Reading a nanobody interface on NHP2-like protein 1, one edit at a time

The target's chain ends in a valine, and that exposed end is part of the site studied here. The target is NHP2-like protein 1, a small RNA-binding protein of the spliceosome. The binder is a nanobody, numbered here sequentially along the chain shown. All structures and binding changes below came from computation; none was measured in an experiment.

Target sequence: MTEPEVNPKAYPLADATLTKTILDLVQQASNYKQLRKGANEATKTLNRGISEFIVMAADAEPLEIILHLPLLCEDKNVPYVFVRSKQALGRACGVSRPVIATSVTIKEGSQLKPQIQSVQMAIERLLV

Starting binder sequence: QVQLQESGGGLVQAGGSLRLSCAASGNTSSINVMGWYRQAPGKEREFVASIGRSGYTNYADSVKGRFTISRDNAKNTVYLQMNSLKPEDTAVYYCAVSLRFRPFIEANVDYWGQGTQVTVSS

Here is the predicted structure of the unmutated complex.
Amino acid sequence: MTEPEVNPKAYPLADATLTKTILDLVQQASNYKQLRKGANEATKTLNRGISEFIVMAADAEPLEIILHLPLLCEDKNVPYVFVRSKQALGRACGVSRPVIATSVTIKEGSQLKPQIQSVQMAIERLLV
Amino acid sequence: QVQLQESGGGLVQAGGSLRLSCAASGNTSSINVMGWYRQAPGKEREFVASIGRSGYTNYADSVKGRFTISRDNAKNTVYLQMNSLKPEDTAVYYCAVSLRFRPFIEANVDYWGQGTQVTVSS
């Protein structure tokens, strides 16, 4: 039995280890008020130039409702990555509902900066 | 649109060195990964090396330790230093650019250069 297939358009896709790192950071970003939830909010942070990176859920139904985000991230040179589960992303955001997109935002003097930079580099490695 | 111009190819003796350059022009602020592919006569185009904006690199096994990729982000130029060249390295070398945060594979390349011939004589 092969693993369930992920929509080919949902990449880069984080593996299990990177997913855990990303979701832990999303939870901390929420605690530090450095998180926006939702596709519309993520879009706003990209247009305003205040996004550190974007996390999306590969099981968004339909996936097409968030596919403008990869293109916008590319235009704005913002790293982006998919995780497999909108339920897991929702839990990391501290809500009891699925979340299909989030933006970790820029905050001067953030104690999360080293972790954010580490995730940004890990996402870049998926592309090289 | 991005335009790519390769230079630095030529004829060299086995064991010798060449340095390829590829300058990007146009809408270069959206460039993410730059790299090189090559195609020998009668063979499929193959990955050689790639480099991200932060300088993280990837190499095909056949060139590790002999080739070094580097990038000047201010000039939007990627370089391939090729040392210890072998006749098997003979190919047309193509500059390749990806604008997306996706794996740097042939299908994901957004722009290609026209290619530069590298010929390694024995």

The closing valine is Val128. In the starting model, the binder's Tyr56 and Asn58 (CDR2) and Phe104 (CDR3) lay against it. Arg53 and Ser54 hydrogen-bonded to the target's Glu124, an acidic helix residue. Phe101 sat in a largely greasy patch formed by Asn77, Val78, Pro79 and Leu127, while Arg100 lay against Glu74 and Pro103 against Tyr11 and Leu127. Each candidate below changed the current lead, meaning the best design so far.

Candidate 1. The edit was N108F, late in CDR3, where Asn108 had no lasting contact with the target. Introducing N108F into the binder was predicted to lower its affinity, so the starting design remained the current lead. The model could not place Phe108 reliably, and the contacts do not explain the loss.

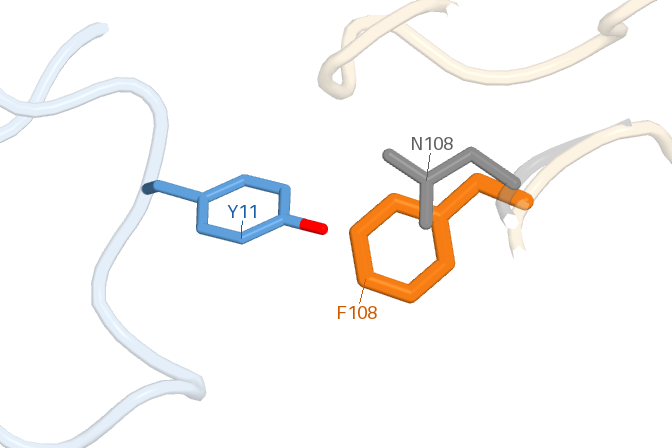
Close-up of N108F, laid onto the earlier design's pose, with the old side chain in gray, the new one in orange and the target's Tyr11 in blue. The close-ups each come from a single predicted structure, whose polar contacts are dashed; the discussion ignores those that don't recur across predictions.

Candidate 2. The edit was L99N, at the start of CDR3. Leu99 made no lasting target contact either. Swapping in L99N was predicted to leave a weaker binder, and the lead did not change. Asn99 had no dependable placement. Leu99 may have supported the loop from within, but the contacts cannot show this.

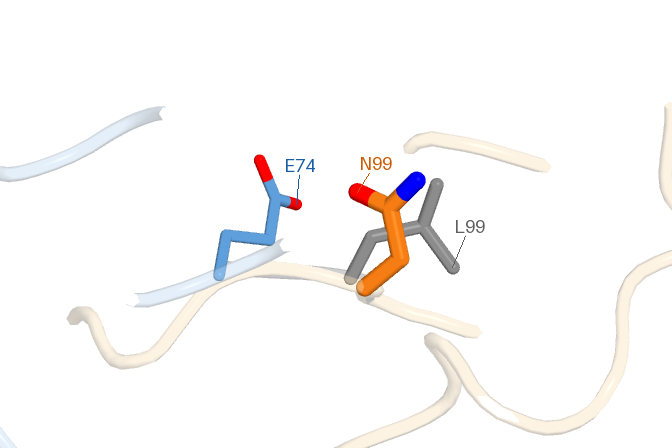
Close-up of L99N, laid onto the earlier design's pose, with the target's Glu74.

Candidate 3. The edits were S29L + F104A. Ser29, in CDR1, had no steady contact; Phe104, in CDR3, lay against Val128 and shared a backbone-to-backbone hydrogen bond with Leu127. Judged against the current lead, this variant's predicted hold on the target was looser, and it was set aside. Neither new residue was placed with confidence. Alanine's small side chain probably left Val128 less well covered, though the two edits cannot be separated.

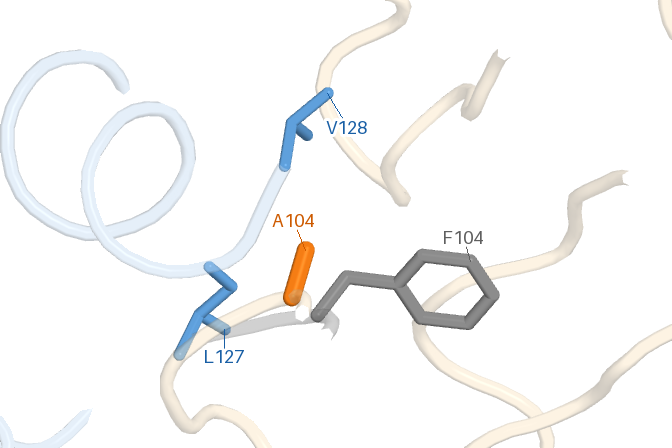
Close-up of F104A, laid onto the earlier design's pose, with the target's Leu127 and Val128.

Candidate 4. The edits were S30R + S54F. Ser30, in CDR1, had no steady contact, while Ser54, in CDR2, hydrogen-bonded to Glu124 through both backbone and side chain. The modeled complex suggested that the pair tightened binding by a large margin, and it became the current lead. The pose shifted. Arg30 formed a salt bridge with Asp75 and a backbone hydrogen bond to Asn77; Phe54 packed against Pro79, Gln120 and Glu124 and kept its backbone bond to Glu124. Asn32, Gly55 and Tyr56 gained contacts, while Pro103 and Phe104 lost some. Opposite charges at position 30 and added aromatic surface at 54 probably both helped, but their shares are unknown.

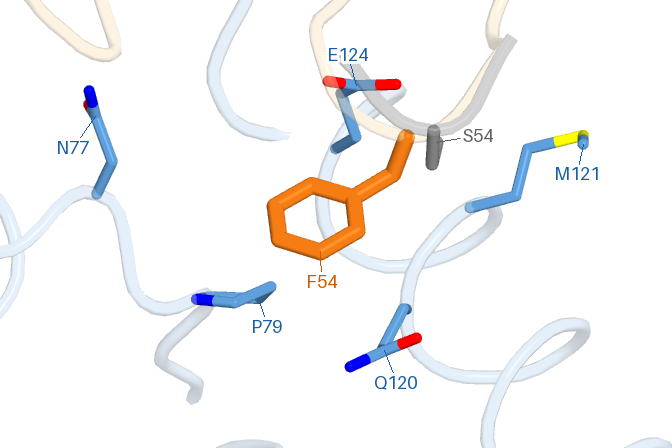
Close-up of S54F, the old binder laid onto the new pose, with the target's Asn77, Pro79, Gln120, Met121 and Glu124.

Candidate 5. The edits were G52H + Y56V, both in CDR2. Gly52 only grazed Glu124; Tyr56 packed on Glu124, Arg125 and Val128 and made a backbone hydrogen bond to Glu124. Introducing the two edits was predicted to lower affinity sharply, so the S30R + S54F design stayed in front. His52 now lay on Glu124 and Val128. Val56 kept the backbone bond and reached Met121, but left Val128. Losing the tyrosine's broad ring is a plausible cause, as is the added bulk at 52.

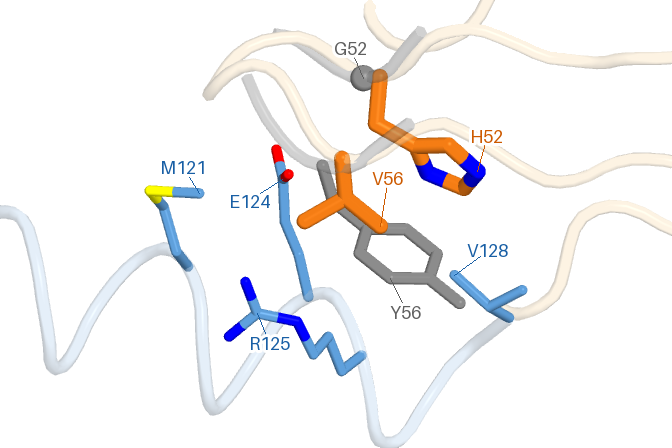
Close-up of Y56V and G52H, with the target's Met121, Glu124, Arg125 and Val128.

Candidate 6. The edits were I31T + N32F, in CDR1. Ile31 had only a marginal contact with Asn77, whereas Asn32 both hydrogen-bonded to and packed on it. Swapping them in was predicted to leave a weaker binder, and the lead held. Thr31 touched nothing steadily. Phe32 packed on Asn77 and Glu124, but Arg30 lost its backbone bond to Asn77 and Phe101 moved off that residue. Phenylalanine cannot replace asparagine's side-chain hydrogen bond, which may be part of the cost.

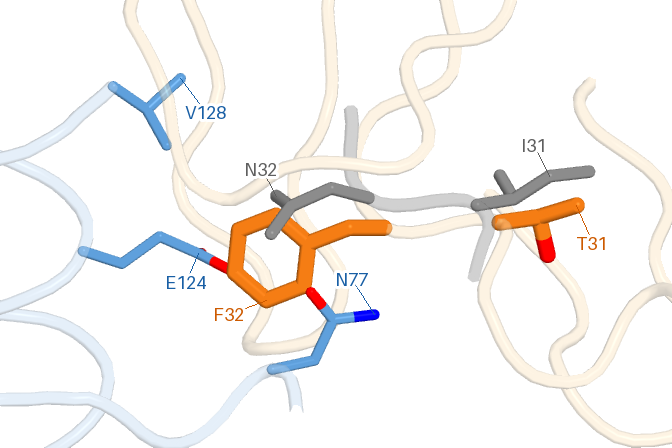
Close-up of N32F and I31T, with the target's Asn77, Glu124 and Val128.

Candidate 7. The edit was F101R, in CDR3, where Phe101 packed on Asn77, Val78, Pro79 and Leu127. Judged against the current lead, the variant's predicted hold was far looser, and the edit was dropped. Arg101 packed on Glu74, Pro79 and Leu127, and Asn32 lost its contacts with Asn77. The model showed no salt bridge or hydrogen bond from the new arginine, so its charge was probably poorly satisfied beside greasy neighbors.

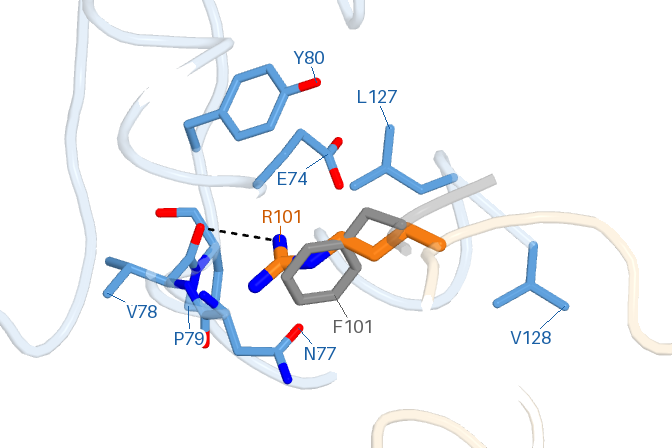
Close-up of F101R, with the target's Glu74, Asn77, Val78, Pro79, Tyr80, Leu127 and Val128.

Candidate 8. The edit was N32W, replacing the CDR1 asparagine that bonded to and packed on Asn77. The modeled complex suggested that it loosened binding, so the lead was kept. Trp32 spread over Asn77, Val78 and Pro79, and Phe101 left the first two while gaining Pro12 and Tyr80. The large ring probably crowded Phe101 as well as giving up the asparagine's hydrogen bond.

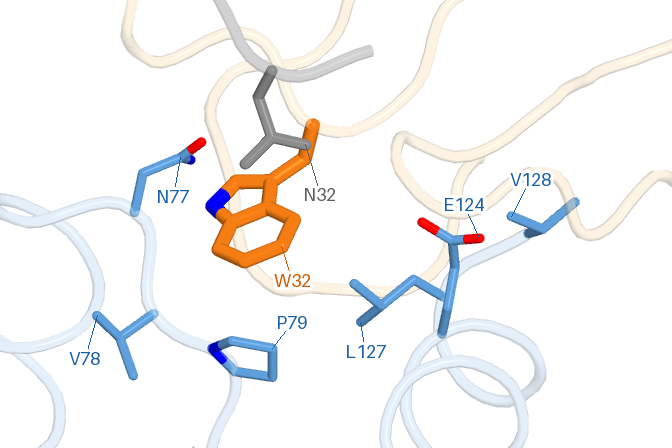
Close-up of N32W, with the target's Asn77, Val78, Pro79, Glu124, Leu127 and Val128.

Candidate 9. The edit was R30D. Arg30 held a salt bridge with Asp75 and a backbone hydrogen bond to Asn77. Introducing R30D into the binder was predicted to lower its affinity, and the arginine stayed. Asp30 kept the backbone bond but lost the salt bridge, while several neighbors exchanged contacts. Two negative charges facing each other would be expected to repel.

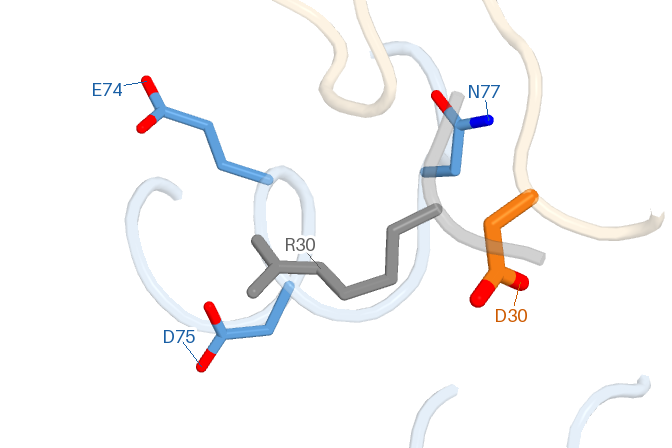
Close-up of R30D, with the target's Glu74, Asp75 and Asn77.

Candidate 10. The edit was F101Q, at the CDR3 position where phenylalanine packed on Asn77, Val78, Pro79 and Leu127. Swapping it in was predicted to leave a stronger binder, and F101Q joined S30R and S54F in the current lead. The side chain of Gln101 hydrogen-bonded to the backbone of Val78 and Tyr80, and its own backbone bonded to Glu74. It also packed on Glu74, Pro79, Tyr80 and Leu127. Asn32 lost its contacts with Asn77, yet the total still improved. Glutamine's uncharged polar group probably suited the exposed backbone there.

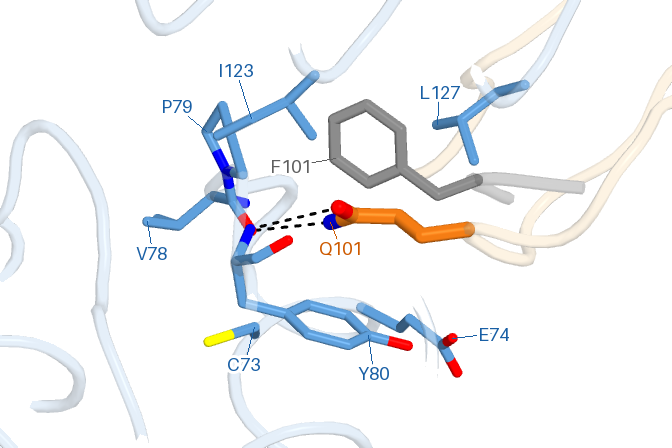
Close-up of F101Q, with the target's Cys73, Glu74, Val78, Pro79, Tyr80, Ile123 and Leu127.

Candidate 11. The edit was I51L, in CDR2, where Ile51 only brushed Val128. Judged against the current lead, the variant's predicted hold was far looser, and isoleucine was retained. Leu51 had no steady contact. Val33 left Val128, Asn58 lost its side-chain bond to that residue's backbone, and Gln101 lost its backbone bond to Glu74. The two side chains are equally greasy, so shape may matter here, but the contacts do not settle it.

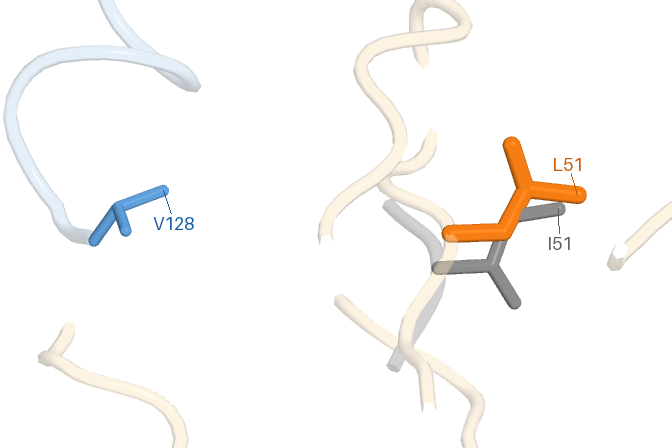
Close-up of I51L, with the target's Val128.

Candidate 12. The edit was F104L. Phe104 packed on Val128 and shared a backbone-to-backbone hydrogen bond with Leu127. The modeled complex suggested that the edit loosened binding greatly, so the lead stood. Leu104 lost both contacts, and Arg100 and Gln101 came away from Glu74, despite new bonds from Arg30 and Asn32. Leucine's smaller, non-aromatic side chain probably covered the chain end poorly.

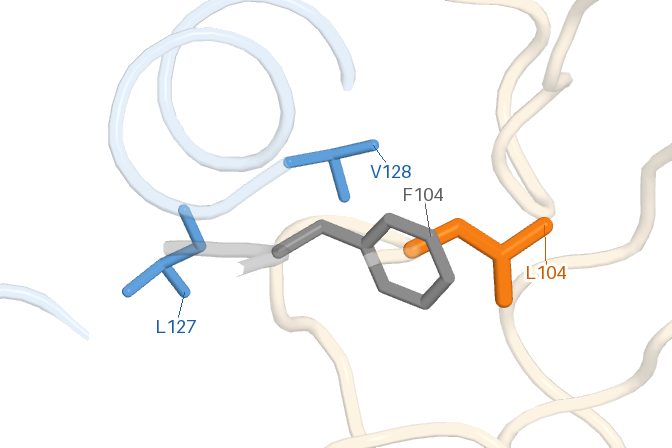
Close-up of F104L, with the target's Leu127 and Val128.

Candidate 13. The edits were I51M + P103F. Ile51 brushed Val128, and Pro103 packed on Tyr11. Introducing both was predicted to lower affinity by a wide margin, and neither was carried forward. Met51 had no steady contact. Phe103 packed on Tyr11, Leu127 and Val128, but Val33 left Val128 and Ser29 lost its backbone bond to Asn77. The extra aromatic surface evidently did not make up for the rest; which edit cost more is unclear.

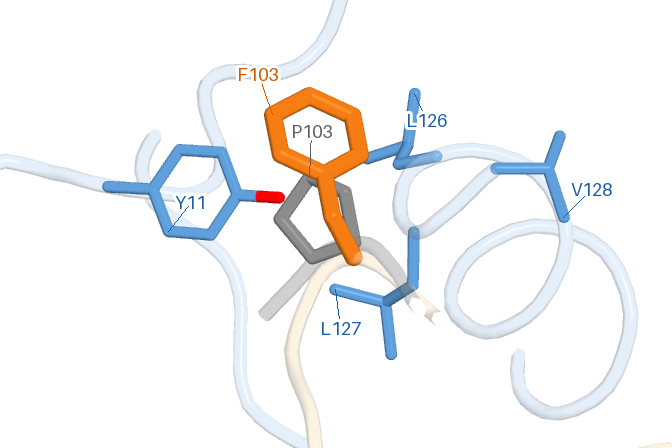
Close-up of P103F, with the target's Tyr11, Leu126, Leu127 and Val128.

Candidate 14. The edit was R53H, in CDR2. Arg53 packed on Asn77, hydrogen-bonded to its backbone through the side chain, and made a backbone bond to Glu124. Swapping in R53H was predicted to leave a weaker binder, and the arginine remained. His53 kept only the bond to Glu124. Its shorter side chain probably could not reach Asn77.

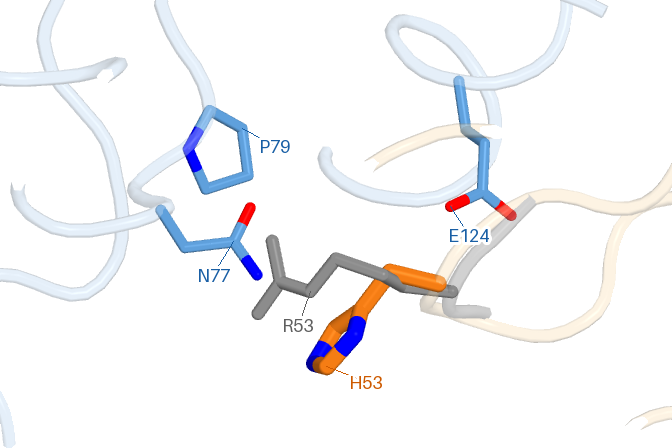
Close-up of R53H, with the target's Asn77, Pro79 and Glu124.

Candidate 15. The edits were F54L + Q101P. Phe54 packed on Pro79, Gln120, Met121 and Glu124; Gln101 held its hydrogen bonds to Glu74, Val78 and Tyr80. Judged against the current lead, this variant's predicted hold was far looser, and the lead was unchanged. Leu54 lost Pro79, while Pro101 kept some packing but none of the hydrogen bonds. Proline's side chain has no polar group to replace glutamine's, a likely cost, though F54L may have contributed.

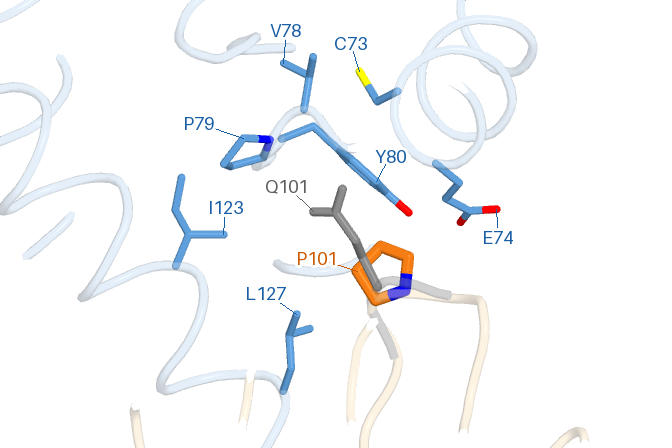
Close-up of Q101P, with the target's Cys73, Glu74, Val78, Pro79, Tyr80, Ile123 and Leu127.

Candidate 16. The edits were R100I + F104Y. Arg100 packed on Glu74; Phe104 packed on Val128 and paired with Leu127 through the backbone. The modeled complex suggested that the two loosened binding, so both original residues stayed. Ile100 still lay on Glu74, but Tyr104 just skimmed Leu127, and Val33 and Asn58 lost contacts with Val128. The tyrosine's added hydroxyl may have suited this greasy spot poorly, but the loss of arginine's charge beside Glu74 could also count.

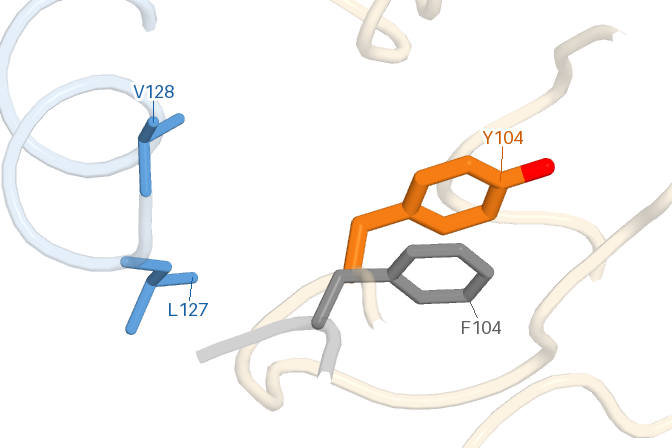
Close-up of F104Y, with the target's Leu127 and Val128.

Candidate 17. The edit was R53Y, replacing the arginine that held Asn77 and Glu124. Introducing it was predicted to lower affinity severely, and it was not adopted. Tyr53 kept only the backbone bond to Glu124. Arg100 gained a salt bridge with Glu74, which did not compensate. Tyrosine lacks arginine's charge and flexible length, a likely reason that Asn77 was lost.

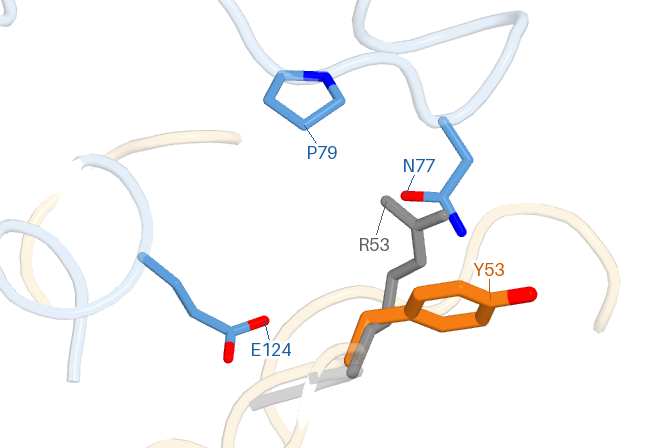
Close-up of R53Y, with the target's Asn77, Pro79 and Glu124.

The best design overall was the one from candidate 10, carrying S30R, S54F and F101Q, with a predicted affinity far better than the start's.

Final binder sequence: QVQLQESGGGLVQAGGSLRLSCAASGNTSRINVMGWYRQAPGKEREFVASIGRFGYTNYADSVKGRFTISRDNAKNTVYLQMNSLKPEDTAVYYCAVSLRQRPFIEANVDYWGQGTQVTVSS

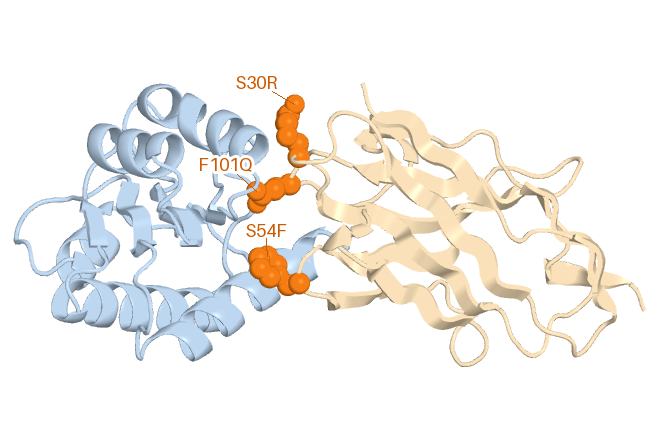
The whole final complex, target in pale blue and binder in pale orange, with the side chains that differ from the start as orange spheres.

What this target wants, as far as the predictions show, is a binder that matches three kinds of surface. Beside acidic Asp75, they favored a positive side chain at position 30: arginine outranked aspartate, although its original gain came together with S54F. Around Asn77, they favored arginine at 53, since histidine and tyrosine both lost that contact.

At position 101, the predictions favored an uncharged polar side chain that can hydrogen-bond to the backbone of Val78 and Tyr80 while still packing on Pro79 and Leu127. Glutamine outranked phenylalanine, which had itself outranked arginine; proline also fell short, but alongside F54L.

At the chain end, they favored phenylalanine at 104 against Val128. Leucine alone was much worse, and alanine and tyrosine also lost, each with a partner edit. Isoleucine at 51 looked worth keeping even though it barely met the target. Aromatic bulk at 54 and tyrosine at 56 were probably useful over the Glu124 helix, but neither was tested alone.

The predictions advised against an acid at 30, a large aromatic at 32, and casual changes at 99 or 108, where losses came without an explanation in the contacts. They also showed that adding contact, as Phe103 and Trp32 did, is not enough if neighboring contacts are given up.